# Reading a minibinder's interface with a cupin domain

The starting design is a 68-residue minibinder that lays two helices, joined by a loop, against the strands and loops of a cupin type-1 domain-containing protein from Gemmatimonadota. All structures and binding effects described here are inferred by computation; none has been observed.

Target: MTRWLRSSLNCTATAMVLAYGTSVSAQSAPTSATDITREQIQTVLASMGESIDRQLKIADIGGGENVGVGILHRDGDNDTDGAHRGIIHAQVTEVYIILSGGGTLLTGGDIIDPTEPSAGSILIGPTFSGQSRNGQIREISEGDVVVIPAGVLHAWTLIPDEVTYLSVRIDPHLALPAGYVNPEIR

Starting binder: ELTKEEKEAEKQRMIRMYQYAIEFMERLIAKAKSADDADSPEGKKLIKSYEKLLEKLKKKLEKVKASN

Structure prediction before any mutation:
Amino acid sequence: MTRWLRSSLNCTATAMVLAYGTSVSAQSAPTSATDITREQIQTVLASMGESIDRQLKIADIGGGENVGVGILHRDGDNDTDGAHRGIIHAQVTEVYIILSGGGTLLTGGDIIDPTEPSAGSILIGPTFSGQSRNGQIREISEGDVVVIPAGVLHAWTLIPDEVTYLSVRIDPHLALPAGYVNPEIR
Amino acid sequence: ELTKEEKEAEKQRMIRMYQYAIEFMERLIAKAKSADDADSPEGKKLIKSYEKLLEKLKKKLEKVKASN
Repeated sequence: MTRWLRSSLNCTATAMVLAYGTSVSAQSAPTSATDITREQIQTVLASMGESIDRQLKIADIGGGENVGVGILHRDGDNDTDGAHRGIIHAQVTEVYIILSGGGTLLTGGDIIDPTEPSAGSILIGPTFSGQSRNGQIREISEGDVVVIPAGVLHAWTLIPDEVTYLSVRIDPHLALPAGYVNPEIR
Repeated sequence: ELTKEEKEAEKQRMIRMYQYAIEFMERLIAKAKSADDADSPEGKKLIKSYEKLLEKLKKKLEKVKASN
């Protein structure tokens, strides 16, 4: 049974898997860890094609909170023509863990002319985009960890070769769907 | 295709999303109003643009709440 159909809940599996399951709240405390193995990460990374961001899993951690983990890959971008548009996640904090490559990362500052937030994203929740004013720029490279709180503008402004990184997505307000598992590693 | 329960759940998720977006914009406005440059032309323009987006978000929230 390897079709995209999701696994069901323990007691009445099939019906709960097919519903969006809003009544299947994360009400009980979790009793086990959610693993994402190196092989699973590599599987999704190898399958990305043109995509730059794929969610691996979203774990229910109890207390009405989730933690998602995504894998990202960006090709080189050496266009330094100036004004950089960035994004702000209204609810989700991200922790970048740089696996390879790197570049110049812009964080913080004020967001100028913010767009309406995107909706329905399983990756990053509600997200505004706009131009940064007075943000901080610095080089970020393999082995670095960057904690980007919800509300902090961020953008890669220069990628000399490539960057590949994990993003741990801390979701204190249920913007992300608990229990998600990428189809390629299901 | 969506059941009645699934449509209601999606409505509640959208309500939460707009509520958090509104709260976030309110914090941005408060920060901009407390900044050293709040009374400058640039500061006033920034605050006005945030207030415009806040009002748009509030209207969208009310529209979602009213939908069936």

On the binder's first helix, M17 rests on target A119 and P126, Y20 lies against target Q91 and H173, and A21, F24 and M25 gather around target F128. Loop residue D37 forms a salt bridge with target R133.

The second helix follows the target from I111 to P117. Binder L46 meets I112, Y50 hydrogen bonds to the backbone of I111, L53 and L57 reach F128, and K56 and K60 pair with E116.

Each mutant is compared with the template, the best design so far. Replacements always refer to the binder.

## The margins and the loop around target A119

If L46->E were adopted, would it be worth keeping for binding purposes?

Result: No, predicted binding declines. On the second helix, E46 trades leucine's packing against target I112 for a salt bridge with target R133. Binder D37 loses its own bridge to that arginine, and Y50 stops packing on target I111. The new acid seems merely to take over an existing partner at the cost of nonpolar contact.

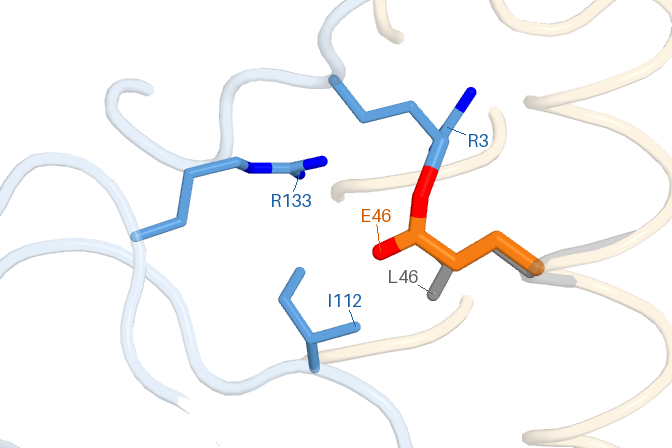
L46->E near target I112 and R133, with the old binder laid onto the new pose; the old side chain is gray, the new one orange and the target's residues blue. Dashes in these pictures mark polar contacts in a single prediction; some don't hold up in repeat predictions, and the text doesn't count them.

Consider R13->K, on the first helix: does binding to the target drop?

Result: No, it is predicted to hold about steady. Arginine only grazes target G120, and lysine only grazes target A175. One long, positive side chain appears to serve as well as the other here, and the template stays.

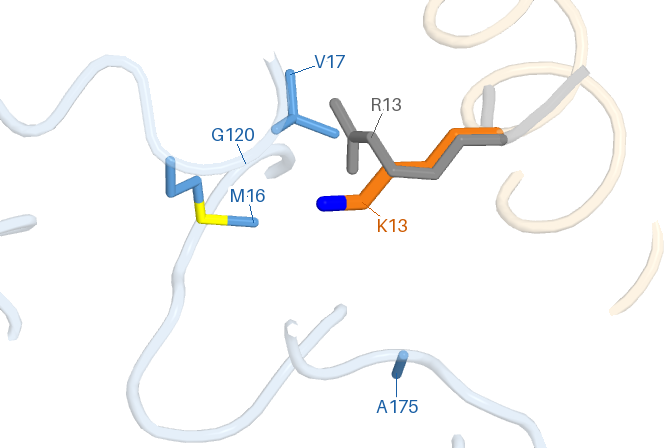
R13->K with target M16, V17, G120 and A175.

Is M14->L/M17->F a neutral change as far as binding goes?

Result: No, it brings a large predicted gain, and this mutant becomes the template. Position 14 skims target A119 before and after. F17 keeps methionine's contacts with target A119 and P126 and adds P117 and S118, while binder R13 gains a hydrogen bond to the A119 backbone. A flat aromatic ring suits proline-rich surfaces, which makes F17 the likelier contributor, though the two replacements arrive together.

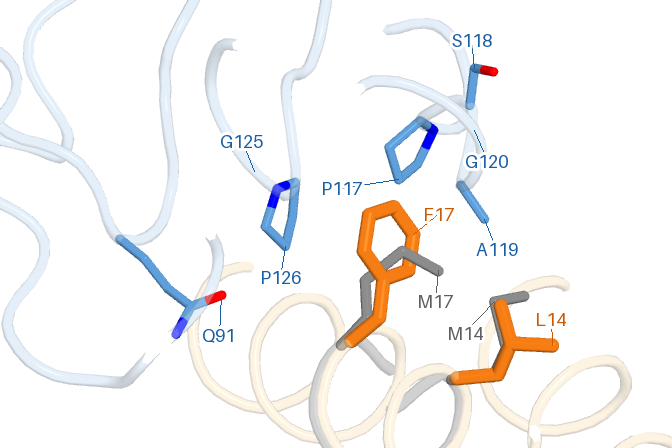
M14->L/M17->F beside target P117, S118, A119 and P126.

## Along the second helix

Does K63->E make this a weaker binder?

Result: No, modelled binding is essentially unchanged. Neither residue makes lasting contact with the target from this late part of the helix, which probably explains why reversing the charge matters so little. The template keeps K63.

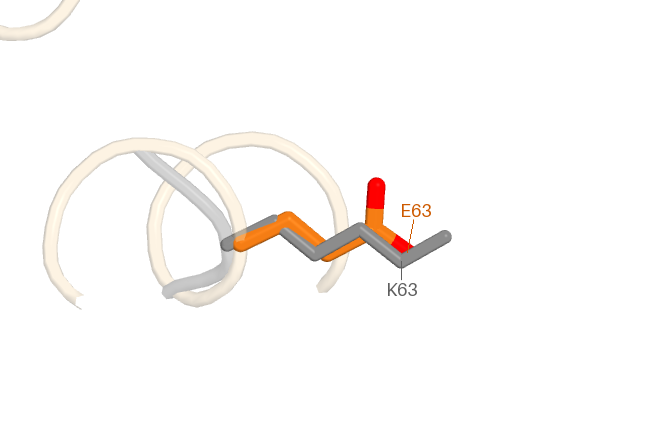
K63->E, with no target residue near enough to be drawn.

Does Y50->W reduce binding to the target?

Result: Yes, the predicted reduction is large. Tryptophan still lies against target I111 and P114, but the hydrogen bond to the I111 backbone disappears. Tyrosine offers a ring with a hydroxyl at its tip, and the larger indole apparently cannot put its own donor in the same place.

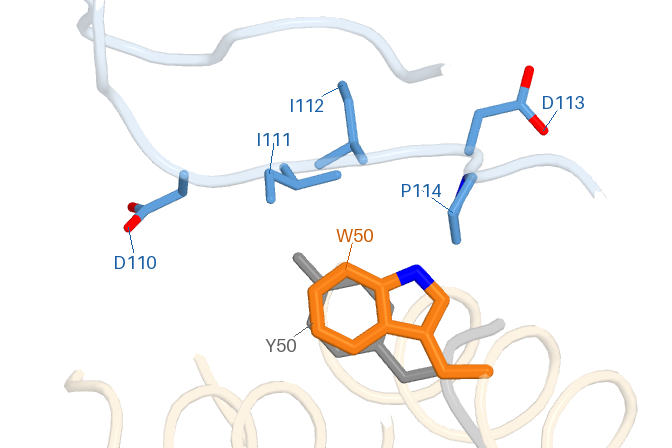
Y50->W against the target stretch from D110 to P114.

## The surface around target P117 and F128

Would F17->M/K56->I be worth adopting?

Result: No, computed binding declines. Returning to methionine gives up target P117 and S118, along with binder R13's backbone hydrogen bond. I56 packs against target E116, which lysine only brushes in this template, but cannot complement its charge. Since L14 remains, the loss fits the idea that the ring at 17 matters, although I56 may share the blame.

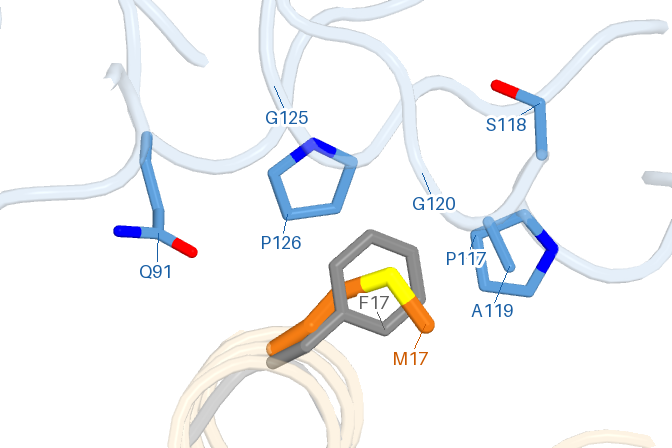
The F17->M replacement near target P117, S118, A119 and P126.

Take F17->V/A21->M: does binding drop?

Result: Yes, it drops steeply in the prediction. Valine retains only target A119 and P126. One helical turn away, M21 extends beyond alanine's contact with target F128 to reach P117, A119 and P126. Much of the same surface is thus covered, yet covering it from a neighboring position does not appear to substitute for the ring.

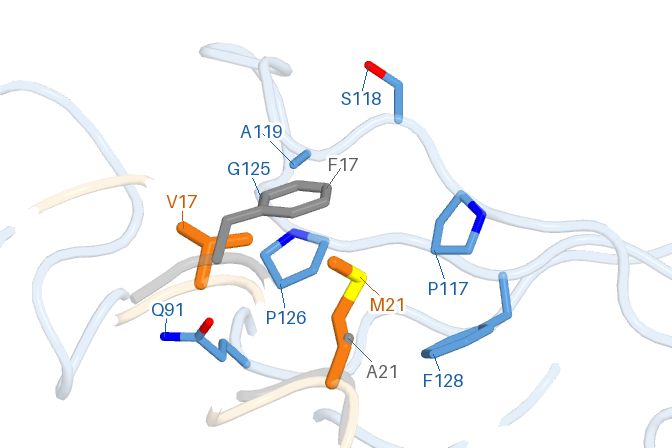
F17->V/A21->M among target P117, A119, P126 and F128.

Is L53->S/L57->D neutral for binding?

Result: No, it is predicted to be detrimental. Between them, the leucines cover target P114, E116, P117 and F128; the shorter, polar serine and aspartate scarcely reach this surface. New contacts from the first helix do not compensate. Lost hydrophobic burial is the likely cost, perhaps compounded by an acid near target E116, but the two replacements cannot be separated.

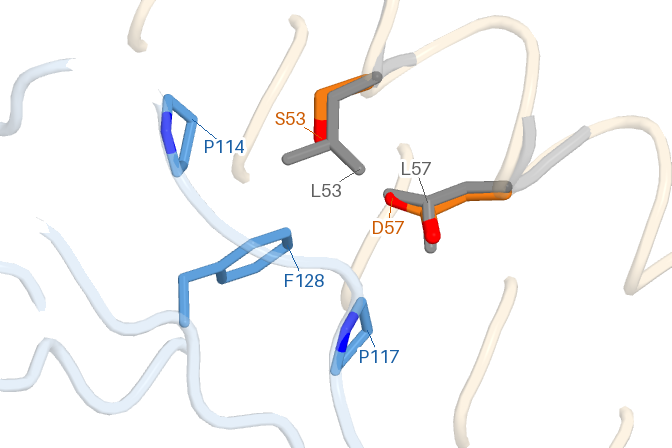
L53->S/L57->D with target P114, P117 and F128, the old binder laid onto the new pose.

Does F17->Q/L57->A weaken the binder?

Result: Yes, it is expected to be much weaker. Glutamine hydrogen bonds to the backbones of target G120 and A175 but leaves P117 and S118. A57 hardly reaches target P117, and both it and binder L53 lose their packing on F128. The new hydrogen bonds, which must compete with water, seem poor payment for the nonpolar contact surrendered on both helices.

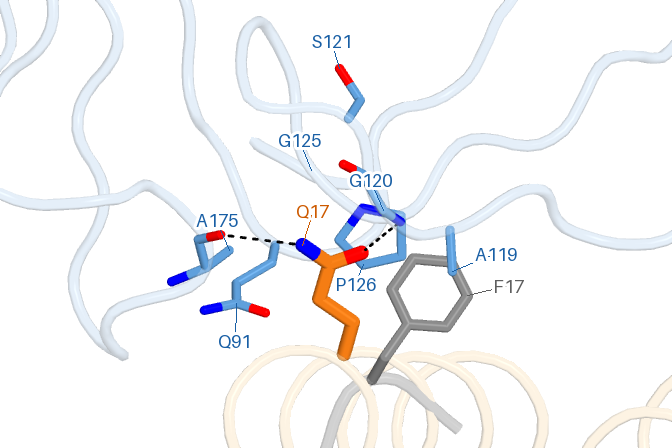
The F17->Q replacement with target A119, G120, G125, P126 and A175.

Does M25->I/Y50->Q reduce binding?

Result: Yes, sharply, according to the prediction. I25 sits on target F128 as methionine does. Q50, however, loses both the packing and the backbone hydrogen bond at target I111, and only just reaches P114. Given the tryptophan mutant, position 50 is the stronger suspect: being able to donate a hydrogen bond seems insufficient without tyrosine's reach and shape.

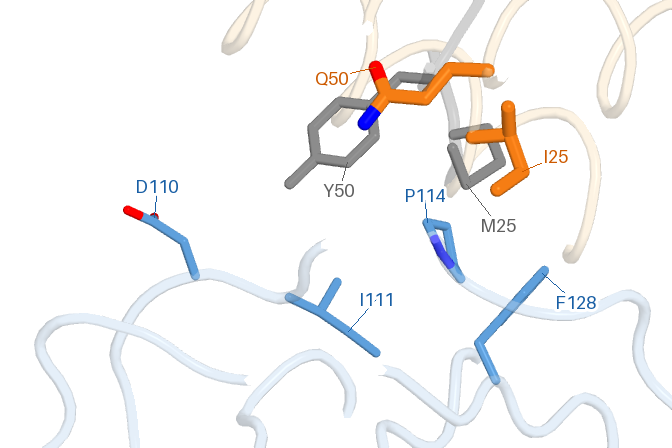
M25->I/Y50->Q with target D110, I111, P114 and F128.

## The first helix and the contacts near the binder's loop

If Y20->G were adopted, would it be worth keeping?

Result: Yes, predicted binding improves, and this becomes the template. Tyrosine packs against target Q91 and H173, whereas glycine has only glancing contact with Q91 and P126. Binder R13 gains target I122, while binder L46 leaves I112. The contacts do not readily explain the gain, and glycine usually destabilizes helices; removing bulk may let this helix settle more comfortably.

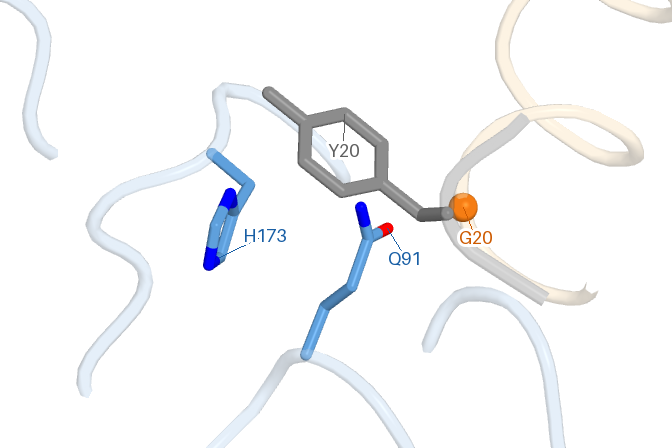
Y20->G opposite target Q91 and H173.

Now judge A21->F/Y50->F: does binding drop?

Result: Yes, predicted binding falls greatly, and the mutant has no reliable pose from which to read contacts. In the template, the small A21 sits against target F128, so a ring there might crowd the interface. F50 also lacks the hydroxyl that bonds to the backbone of target I111. Either or both could be responsible.

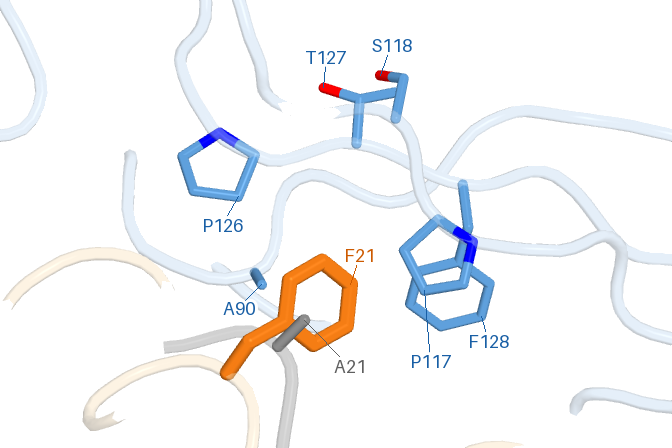
The A21->F replacement with target P117, P126 and F128.

Is G43->S a neutral change?

Result: Yes, it is about neutral in the model. Glycine, early in the second helix, has no persistent target contact, and serine merely brushes target R133. Binder L46 regains target I112 while binder D37 loses its salt bridge, so these peripheral changes may be minor or may cancel. G43 stays.

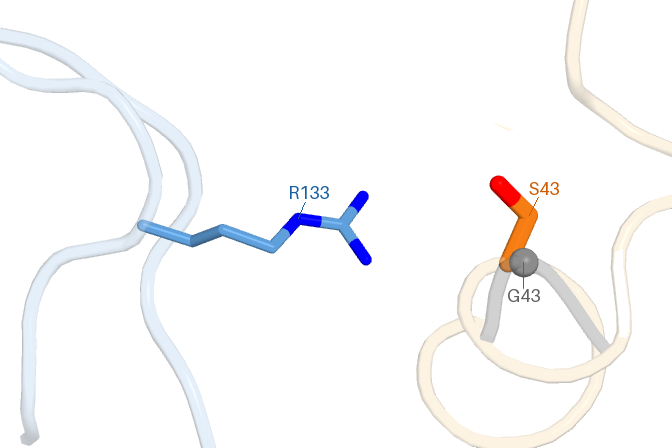
G43->S beside target R133.

Does F17->V, by itself, make a weaker binder?

Result: Yes, far weaker by prediction. Valine keeps target A119 and P126 and picks up A175, but abandons P117, S118 and G125. Binder R13 shifts its backbone hydrogen bond from target A119 to A175, and binder R16 bonds to target L174, without rescuing the mutant. This isolates position 17: hydrophobicity alone is not enough, and the ring's breadth probably matters.

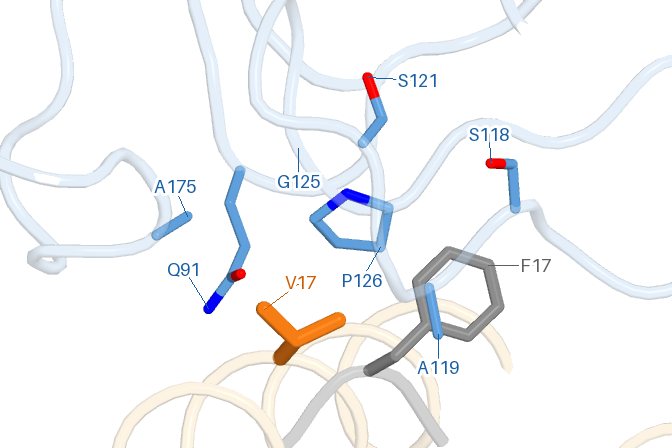
F17->V with target S118, A119, G125, P126 and A175.

Does G20->E/F24->L reduce binding to the target?

Result: Yes, computed binding is reduced. E20 puts a side chain back against target Q91, and binder R13 loses target I122, reversing a gain that came with glycine. L24 keeps target I88, A90 and F128 but falls short of G151. Renewed bulk at 20, its charge, or the shorter reach at 24 could each contribute.

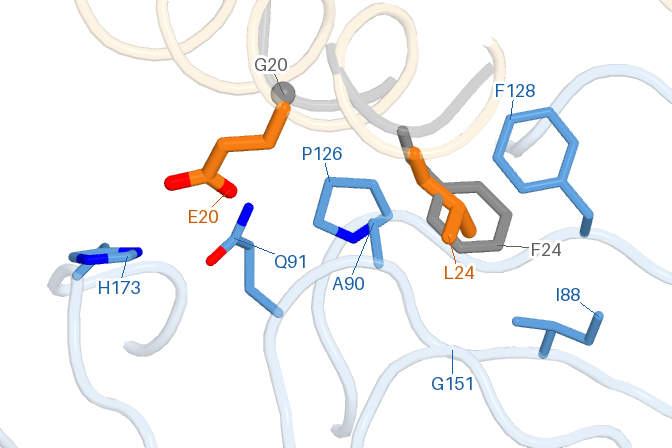
G20->E/F24->L with target I88, A90, Q91, F128 and G151.

Would Q19->T/F24->M be worth keeping for binding?

Result: Yes, modelled binding improves, and the mutant becomes the template. Position 19 has no regular target contact either way. M24 keeps target A90, F128 and G151 and exchanges I88 for A150. Binder L28 takes up I88, and binder K31 hydrogen bonds to the backbone of target G109, though binder L57 leaves P117. Flexible methionine may fit this spot better than a rigid ring, but an indirect contribution from T19 cannot be excluded.

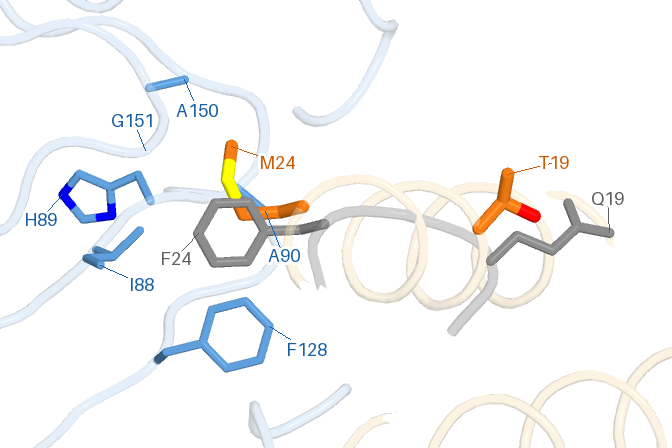
Q19->T/F24->M with target I88, A90, F128, A150 and G151.

## The stretch around target E116

With L53->H/K60->R, does binding drop?

Result: Yes, it is predicted to drop, so the template stands. R60 preserves lysine's salt bridge with target E116. H53 keeps target E116 and F128 but loses P114, although binder L57 recovers P117. As with the serine mutant, a more polar residue at 53 plausibly suits this nonpolar patch less well, but neither mutant tests that position alone.

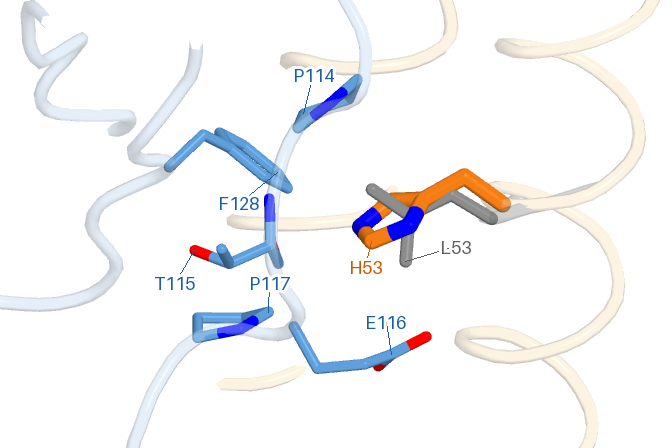
The L53->H replacement with target P114, E116, P117 and F128.

## What the target asks of a binder

The best design overall carries M14->L/M17->F/Q19->T/Y20->G/F24->M. Its predicted binding is far better than that of the starting design, and its interface is modelled with confidence.

Final binder: ELTKEEKEAEKQRLIRFYTGAIEMMERLIAKAKSADDADSPEGKKLIKSYEKLLEKLKKKLEKVKASN

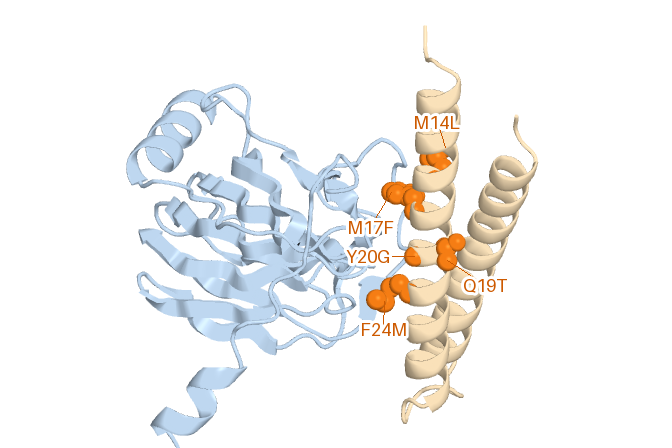
The whole final complex, with the target pale blue, the binder pale orange and the side chains that differ from the start as orange spheres.

The predictions most clearly favor two aromatic anchors: phenylalanine at binder position 17, spread over target P117 to A119 and P126, and tyrosine at 50, packed on target I111 and P114 with a hydrogen bond to the I111 backbone. Every mutant that gives up either is predicted to bind less well.

Around target F128, they favor nonpolar side chains: methionines at 24 and 25, leucines at 53 and 57, and a small alanine at 21, although this evidence comes from paired replacements. Glycine is preferred to tyrosine at 20. At the edges, the favored design keeps a positive residue at 60 for target E116 and D37 for target R133, while 13, 43 and 63 tolerate the replacements tried.

The predictions argue against shrinking the ring at 17, losing the hydroxyl at 50, adding bulk at 20 or 21, and trading the leucines at 46, 53 and 57 for polar residues, even where a new salt bridge is on offer.